# Editing a nanobody against KaiA

The target was the circadian clock oscillator protein KaiA from Cylindrospermopsis.

Target sequence (possibly a single domain): MTDGERQELLKKLKLDYGRILLNYFSVDQNLKTTIDQFISTLFCANIPVPQVIEIHMELIDEFSKQLKLEGRSDETLLDYRLTLIDVLANLCEVYRCSTSRIT

Starting nanobody, numbered sequentially rather than by an antibody scheme: DVQLQESGGGLVQAGGSLRLSCAASGSNFDFYEVGWWRQAPGKEREFVARINAVGDSELADSVKGRFTISIDSAENTLALQMNRLKPEDTAVYYCFAELLNRYWGQGTQVTVSS

Predicted complex (target, then binder):
């Protein structure tokens, strides 16, 4: 994968993760599909798992900036850690299944 | 601080072209939907165009084929190329960025004379 292809992929991952966070606590029947596609992209492109945490933290920082402009508390942003846990757990399950199939 | 600054407005004759720019500071457009709304005197603000960092875009029917929206993620800037301008396009054009909430620039005046 070229540096240009990696940068375009990272932009897509950031946008997709943002959609997941924004919709996580809403009624969205398509959310599971979005998460599954995001997980598949991470796995197939062999994205380092810590990079998912970096994307999450960058996005939370952007949310915090917006809340600060509005004079609102950012304590509710801690709830988005549940979204990160959900994503990481599903990613781990995909790796577990792939390792079991290979052996 | 998150700030949006528009530029490129002005006076142009019908049929002419203008290119609007919007620069952001304190934010990373990679996460945002960004675009333009406009407001003519005495009218409500109306949608013009939106785009994201991977190039997915939507334009209002009234400007399709005449306006082109683009984003430069490296420069953190947004552009609106406006061609074949009509007097009906006369408005203040506002840049917006939307993630959790929508934030607006100060606006730039576009005036299209007959």
């Amino acid at each position: 994968m070229t540096d240009g292809e990696r940068q375009e992929l990272l932009k897509k991952l950031k946008l997709d993760y943002g959609r997941i966070l924004l919709n996580y606590f809403s009624v969205d029947q398509n959310l599971k599909t979005t998460i599954d596609q995001f997980i598949s992209t991470l796995f197939c492109a062999n994205i380092p798992v810590p990079q998912v945490i970096e994307i999450h933290m960058e996005l939370i920082d952007e949310f915090s900036k917006q809340l600060k402009l509005e004079g609102r508390s950012d304590e509710t942003l801690l709830d988005y850690r549940l979204t990160l846990i959900d994503v990481l757990a599903n990613l781990c399950e995909v790796y577990r299944c792939s390792t079991s199939r290979i052996t | 601080d998150v700030q949006l600054q528009e530029s490129g407005g002005g006076l142009v004759q019908a049929g002419g072209s203008l290119r609007l720019s919007c620069a952001a500071s304190g934010s990373n457009f990679d996460f945002y939907e960004v675009g333009w709304w406009r407001q003519a005197p005495g009218k409500e603000r109306e949608f013009v165009a939106r785009i994201n960092a991977v190039g997915d875009s939507e334009l209002a029917d009234s400007v399709k084929g005449r306006f082109t929206i683009s984003i430069d993620s490296a420069e953190n800037t947004l552009a609106l190329q406006m061609n074949r301008l009509k007097p009906e396009d006369t408005a203040v054009y506002y840049c917006f960025a939307e993630l959790l909430n929508r934030y607006w620039g100060q606006g730039t005046q576009v005036t299209v004379s007959s």

All structures and outcomes here were computed predictions, not laboratory measurements.

## Step 1: Positions 56 and 99

The binder received tyrosine in place of both Asp56 (CDR2) and Leu99 (CDR3). Against the starting design, the first baseline, these edits were predicted to leave a far poorer binder. Asp56 had no steady contact, whereas Leu99 had rested on target Leu59 and Phe63. The variant could not be placed reliably, perhaps because tyrosine was too bulky for that hydrophobic patch.

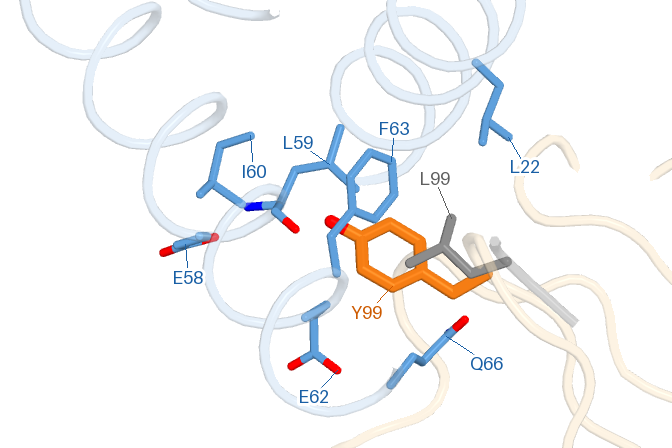
Tyrosine (orange) in place of Leu99 (gray), overlaid on the baseline pose, with target Leu59, Glu62 and Phe63 (blue). In every panel, a dashed line is a polar contact in that particular model; the description keeps to bonds found in a majority of the models.

## Step 2: Positions 101 and 102

In simulations, the variant with arginine in place of Asn101 and valine in place of Arg102, both in CDR3, was predicted to bind about as favorably as the baseline, which was retained. Arg101 kept the backbone hydrogen bond to target Gln66 and exchanged a hydrogen bond to Glu70 for a salt bridge. Repulsion from nearby target Arg72, or the loss of contacts from binder Val2 and Tyr103, may have offset that gain. Position 102 made no lasting contact either way.

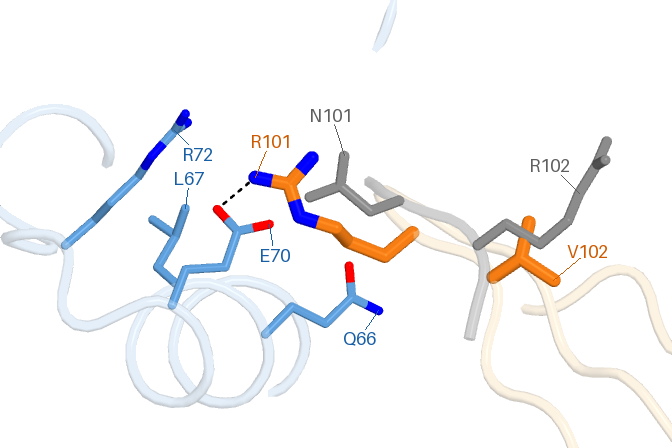
Arginine in place of Asn101 and valine in place of Arg102, with target Gln66, Glu70 and Arg72.

## Step 3: Positions 99 and 100

With asparagine in place of Leu99 and valine in place of Leu100, the predicted outcome for target engagement was a large loss. The two leucines had covered a largely hydrophobic surface that included target Leu22, Leu59, Phe63 and Leu67. A polar residue beside a shorter one probably covered it poorly. No dependable pose emerged, and both edits were dropped.

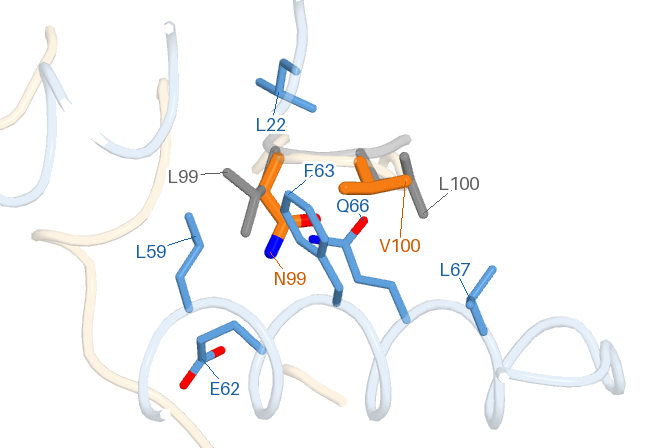
Asparagine in place of Leu99 and valine in place of Leu100, overlaid on the baseline pose, with target Leu22, Leu59, Phe63 and Leu67.

## Step 4: Positions 27 and 32

With arginine in place of Ser27 and lysine in place of Tyr32, both in CDR1, the complex was predicted to form far less readily. Both original residues had hydrogen-bonded to target Glu62, and Tyr32 also to Gln66. Positive charges might seem to suit a glutamate, but the pose became uncertain, suggesting that shape mattered more than charge. The baseline stood.

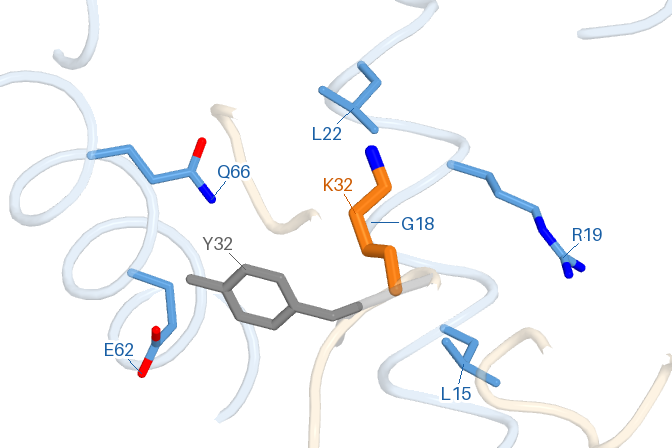
Lysine in place of Tyr32, overlaid on the baseline pose, with target Arg19, Glu62 and Gln66.

## Step 5: Positions 30 and 32

Isoleucine in place of Asp30 and phenylalanine in place of Tyr32 were predicted to make a much poorer binder than the baseline, and were discarded. Asp30, in CDR1, had formed a salt bridge with target Lys14. Phenylalanine kept the ring of Tyr32 but lacked its hydroxyl, the likely link to target Glu62 and Gln66. Without a reliable pose, either edit could have been responsible.

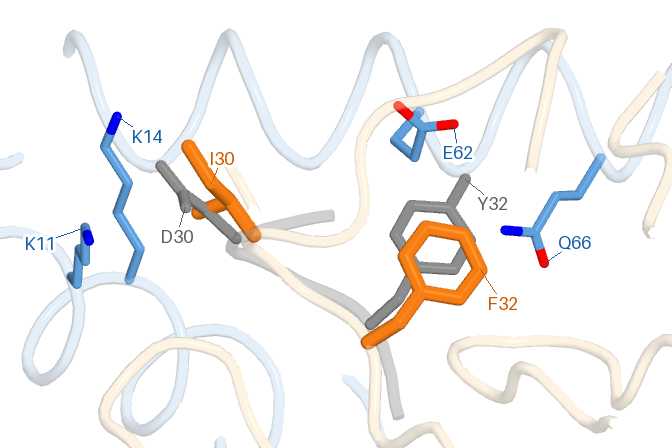
Isoleucine in place of Asp30 and phenylalanine in place of Tyr32, with target Lys14, Glu62 and Gln66.

## Step 6: Positions 30 and 52

The variant with valine in place of Asp30 and leucine in place of Asn52 was predicted to bind far less favorably than the baseline. Valine could not pair with target Lys14 as aspartate had, although leucine looked compatible with target Leu15, which Asn52 had touched from CDR2. The complex was too uncertain to show a cause, and neither edit was kept.

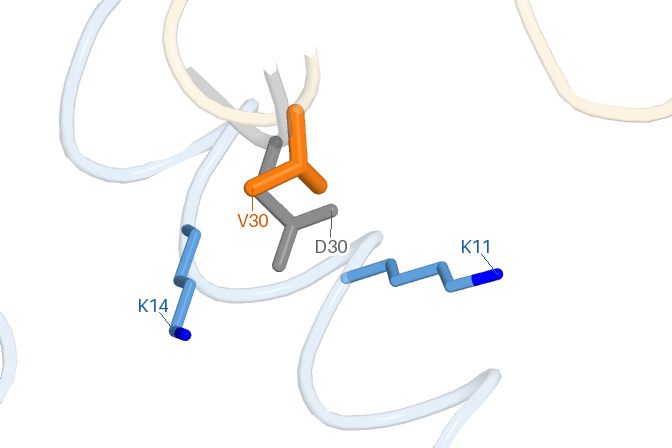
Valine in place of Asp30, overlaid on the baseline pose, with target Lys11 and Lys14.

## Step 7: Positions 56 and 103

For tryptophan in place of Asp56 and histidine in place of Tyr103, the computed outcome was a large loss of engagement. Tyr103, in CDR3, had lain against target Gln66 and Leu69 and hydrogen-bonded to the Gln66 backbone. The variant had no convincing placement. Histidine may have fitted poorly, or tryptophan may have added awkward bulk where aspartate had made no stable contact. The baseline remained.

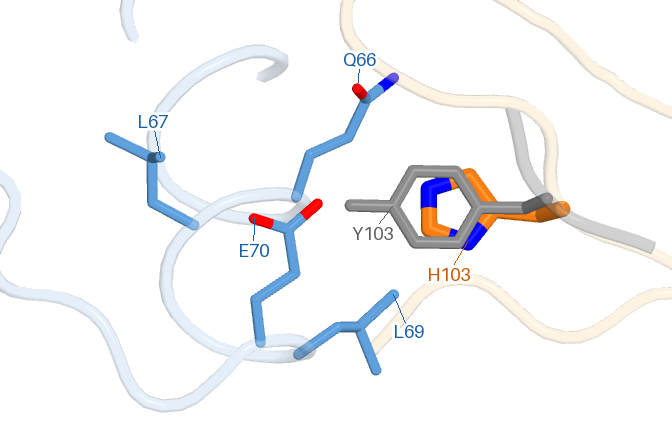
Histidine in place of Tyr103, with target Gln66, Leu69 and Glu70.

## Step 8: Positions 54 and 103

With tryptophan in place of Val54 (CDR2) and glutamate in place of Tyr103, the modelled complex formed less readily, so the baseline held. Val54 had nestled against target Lys11, Lys12 and Leu15, while the larger ring met Glu8 and Lys12. Binder Glu103 still touched target Leu69 but lost Gln66 and sat near the like charge of Glu70. Binder Tyr32 also lost its bond to Gln66. Poorer hydrophobic fit and repulsion plausibly both contributed.

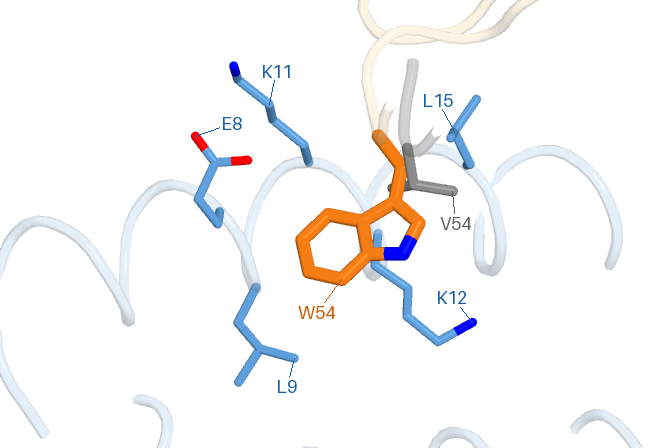
Tryptophan in place of Val54, with target Glu8, Lys11, Lys12 and Leu15.

## Step 9: Positions 32 and 101

Aspartate in place of Tyr32 and valine in place of Asn101 were predicted to leave a far poorer binder than the baseline. No trustworthy pose was found. Aspartate would probably be repelled by target Glu62, the tyrosine's former partner, and valine's side chain could not reproduce the hydrogen bond to target Glu70. Both edits were set aside.

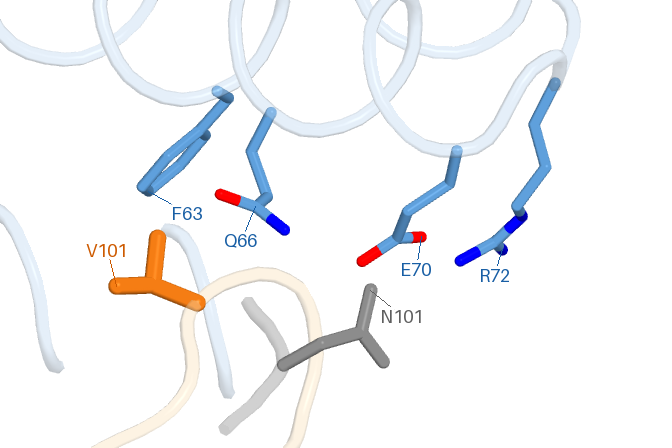
Valine in place of Asn101, with target Gln66, Glu70 and Arg72.

## Step 10: Positions 28 and 52

In simulations, the variant with aspartate in place of both Asn28 (CDR1) and Asn52 was predicted to bind less favorably than the baseline and was dropped. Asn28 had only grazed target Lys14 and Glu62, whereas Asp28 formed a salt bridge with Lys14. Binder Asp52 stayed on target Leu15 and paired with Arg19. Meanwhile, binder Val2 and Tyr32 stopped packing against target Leu69 and Glu62, respectively. The new bridges may not have repaid the cost of stripping water from their charges.

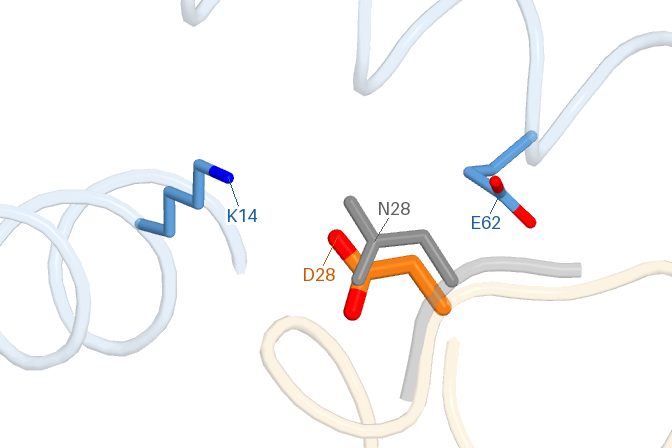
Aspartate in place of Asn28, with target Lys14 and Glu62.

## Step 11: Positions 31 and 99

The predicted outcome of threonine in place of Phe31 (CDR1) and methionine in place of Leu99 was a large loss of engagement. Phe31 had contacted target Lys14, Glu58, Leu59 and Glu62, sharing Leu59 with binder Leu99. Small, polar threonine and flexible methionine may have loosened this cluster, though the variant's pose was too doubtful to tell. The baseline was unchanged.

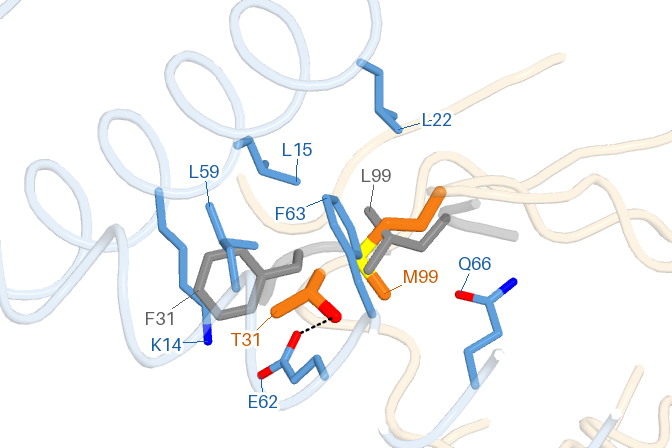
Threonine in place of Phe31 and methionine in place of Leu99, with target Lys14, Leu59, Glu62 and Phe63.

## Step 12: Positions 27 and 54

With threonine in place of Ser27 and isoleucine in place of Val54, the complex was predicted to form about as readily as the baseline's. Thr27 preserved the hydrogen bond to target Glu62, and Ile54 touched target Lys11, Lys12 and Leu15 just as valine had. Both sites apparently tolerated an extra carbon when the chemistry was conserved. Neither edit was carried forward.

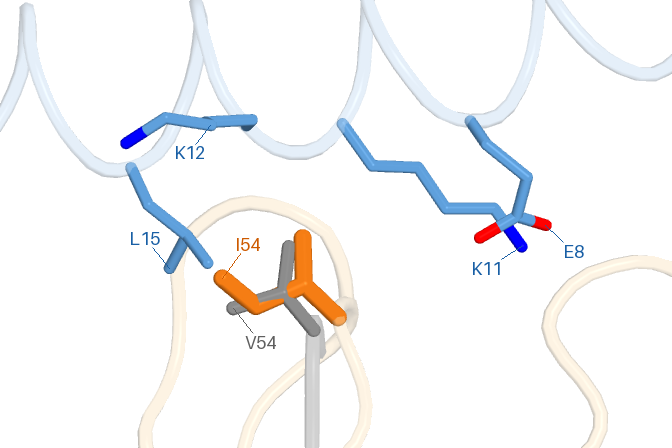
Isoleucine in place of Val54, with target Lys11, Lys12 and Leu15.

## Step 13: Positions 31 and 101

Isoleucine in place of Phe31 and histidine in place of Asn101 were predicted to give a poorer binder, so the baseline stayed. His101 kept the hydrogen bonds to target Gln66 and Glu70, but Ile31 no longer reached target Glu58. Binder Leu99 lost target Leu59 and binder Asp30 its salt bridge, although binder Ser73 gained a hydrogen bond to target Lys11. Isoleucine's branch near the backbone may have disturbed the local packing.

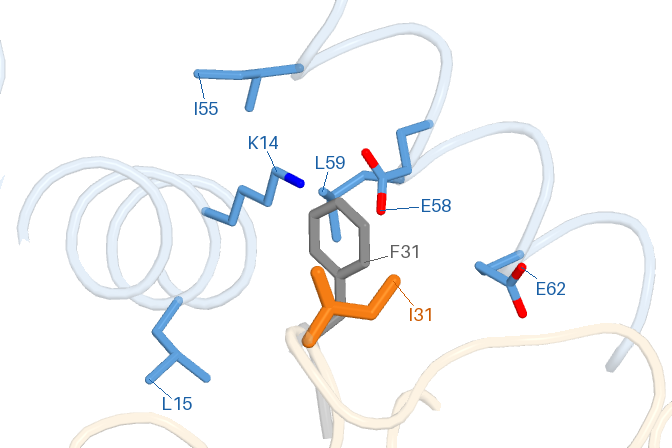
Isoleucine in place of Phe31, with target Lys14, Glu58, Leu59 and Glu62.

## Step 14: Positions 101 and 103

The variant with threonine in place of Asn101 and asparagine in place of Tyr103 was predicted to bind more favorably and became the baseline. Thr101 kept the backbone bond to target Gln66, added a side-chain hydrogen bond to it, and leaned on Glu70 instead of bonding to it. Asn103 only brushed the tyrosine's former partners, target Gln66 and Leu69. Binder Tyr32 lost its bond to Gln66, while binder Ser73 gained one to target Lys11. Threonine's hold on Gln66 may explain the gain, but neither edit was tested alone.

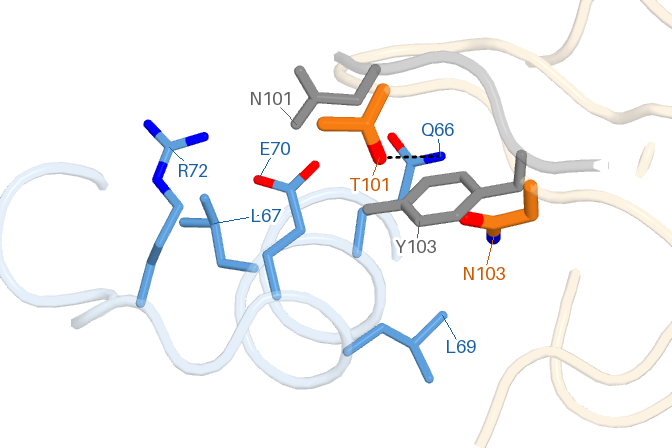
Threonine in place of Asn101 and asparagine in place of Tyr103, with target Gln66, Leu69 and Glu70.

## Step 15: Positions 53 and 101

For glycine in place of Ala53 (CDR2) and arginine in place of Thr101, the computed outcome was a large loss of engagement, and neither was adopted. Ala53 had rested on target Lys11, which glycine scarcely reached. Arg101 gained a salt bridge with target Glu70 but gave up threonine's hydrogen bonds to Gln66, although binder Tyr32 regained its own. Since arginine was tolerated in step 2, the loss may reflect the removal of threonine, a floppier CDR2, or both.

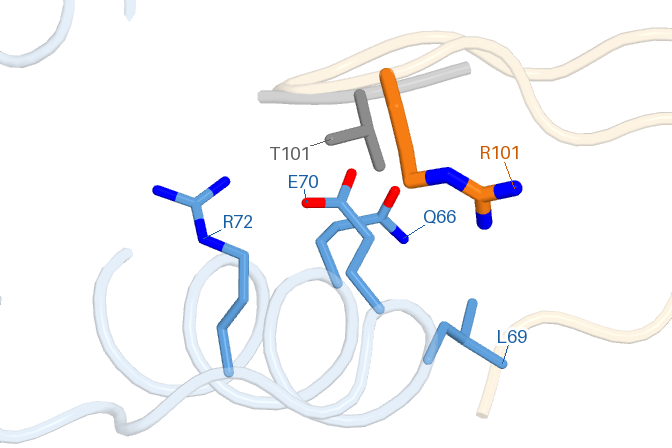
Arginine in place of Thr101, with target Gln66, Glu70 and Arg72.

## Step 16: Positions 26 and 32

With glutamate in place of Gly26 (CDR1) and lysine in place of Tyr32, the complex was predicted to form far less readily. The Gly26 backbone had hydrogen-bonded to target Lys65, and Tyr32 had held target Glu62. As in step 4, no credible pose appeared, which cast suspicion on the shared lysine, though replacing glycine could also have strained the loop. The baseline was kept.

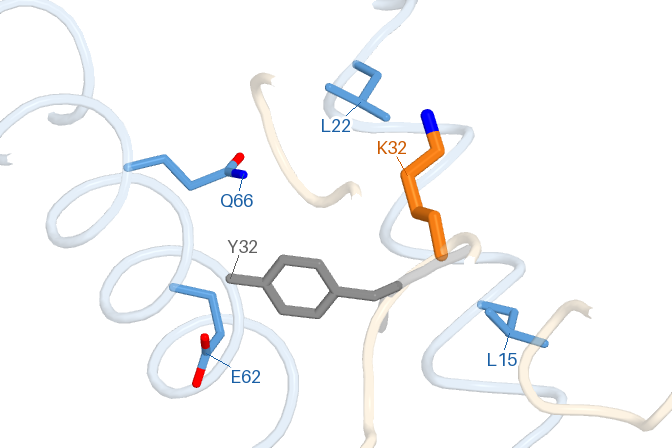
Lysine in place of Tyr32, overlaid on the baseline pose, with target Glu62 and Gln66.

## Step 17: Positions 28 and 99

Glutamate in place of Asn28 and tyrosine in place of Leu99 were predicted to leave a much poorer binder, and were rejected. In the baseline, Asn28 bonded through its backbone to target Glu62, and Leu99 sat on target Leu59 and Phe63. The variant's placement was unresolved, echoing step 1 and again suggesting that tyrosine overfilled this site.

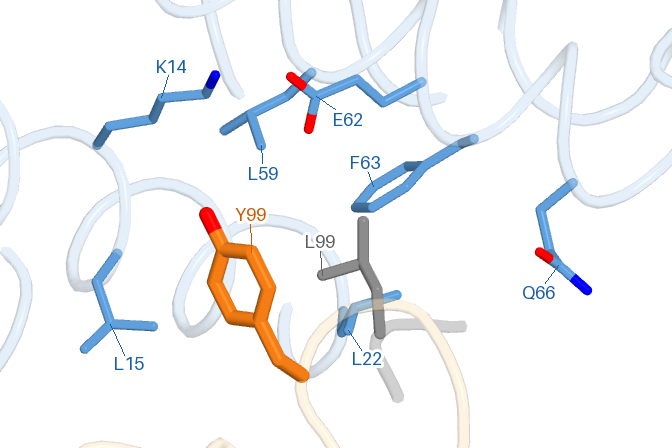
Tyrosine in place of Leu99, with target Leu59, Glu62 and Phe63.

## Step 18: Positions 31 and 100

In simulations, the variant with leucine in place of Phe31 and tyrosine in place of Leu100 was predicted to bind more favorably and became the baseline. Leu100 had been touching target Phe63 and Leu67, with a backbone bond to Gln66. Tyr100 kept these and also reached target Leu22, Leu77 and Tyr80. Leu31 retained the phenylalanine's partners except target Ile55. Binder Ser27 regained its bond to target Glu62, while binder Asp30 traded its salt bridge for contact with target Lys11. The ring's wider hydrophobic coverage was a plausible cause, though the edits were not separated.

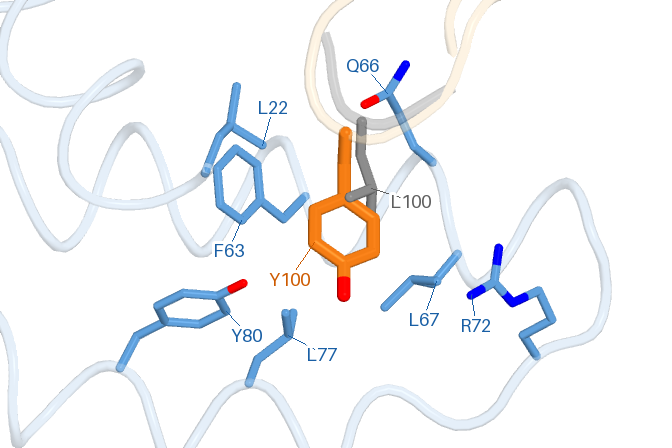
Tyrosine in place of Leu100, with target Leu22, Phe63, Leu67, Leu77 and Tyr80.

## Step 19: Positions 30 and 31

The predicted outcome of glutamate in place of Asp30 and asparagine in place of Leu31 was a large loss of engagement, so the baseline stood. Asp30 had touched target Lys11, and Leu31 had sat among target Lys14, Glu58, Leu59 and Glu62. The variant gave no reliable pose. Asparagine is close to leucine in size, so its polarity may have been the problem, though the longer acid could have contributed.

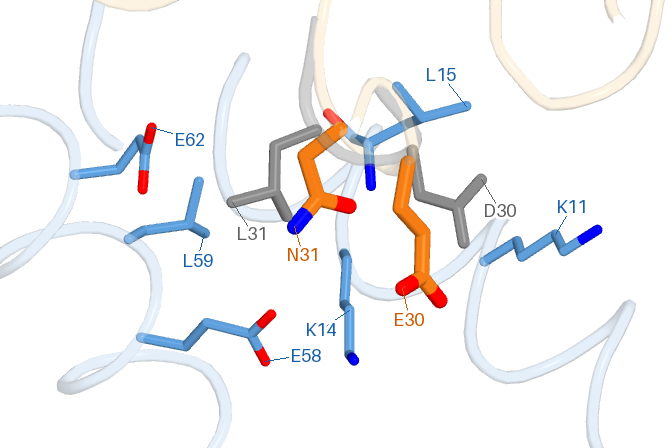
Glutamate in place of Asp30 and asparagine in place of Leu31, overlaid on the baseline pose, with target Lys11, Lys14, Leu59 and Glu62.

## The final design

The best design came from step 18. It carried leucine in place of Phe31, tyrosine in place of Leu100, threonine in place of Asn101 and asparagine in place of Tyr103. It was predicted to bind far better than the starting nanobody, and its interface was modelled with confidence.

Final sequence: DVQLQESGGGLVQAGGSLRLSCAASGSNFDLYEVGWWRQAPGKEREFVARINAVGDSELADSVKGRFTISIDSAENTLALQMNRLKPEDTAVYYCFAELYTRNWGQGTQVTVSS

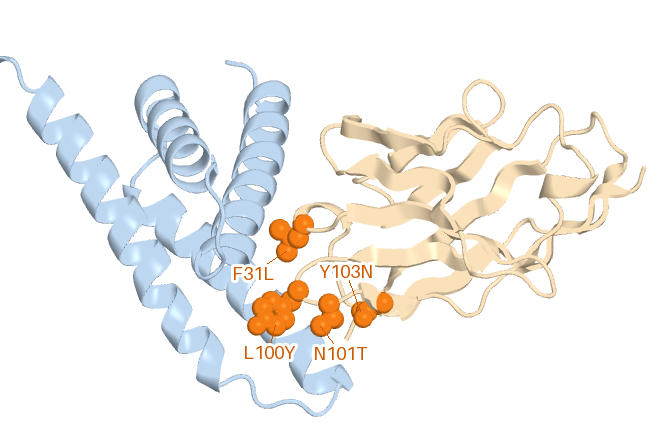
The whole final complex, with the target pale blue, the binder pale orange and the side chains that differ from the start as orange spheres.

## What KaiA wants from a binder

The predictions favored hydrophobic side chains against the target's helices: leucine at binder position 31 beside target Leu59, leucine at 99 on target Leu59 and Phe63, and tyrosine at 100 reaching target Leu22, Leu77 and Tyr80. Around this core they favored neutral hydrogen bonders, with binder Tyr32 and serine or threonine at 27 facing target Glu62, and binder Thr101 facing target Gln66. Valine or isoleucine at 54 suited the surface around target Leu15. The Asp30 salt bridge and a ring at binder position 103 were dispensable.

Because edits came in pairs, the things to avoid are inferences. The predictions disfavored every variant that replaced binder Tyr32, Leu99 or Asp30, and those with a polar or beta-branched residue at 31 or a large aromatic one at 54 or 56. No variant that introduced a charged side chain was predicted to bind better, even when it formed a new salt bridge.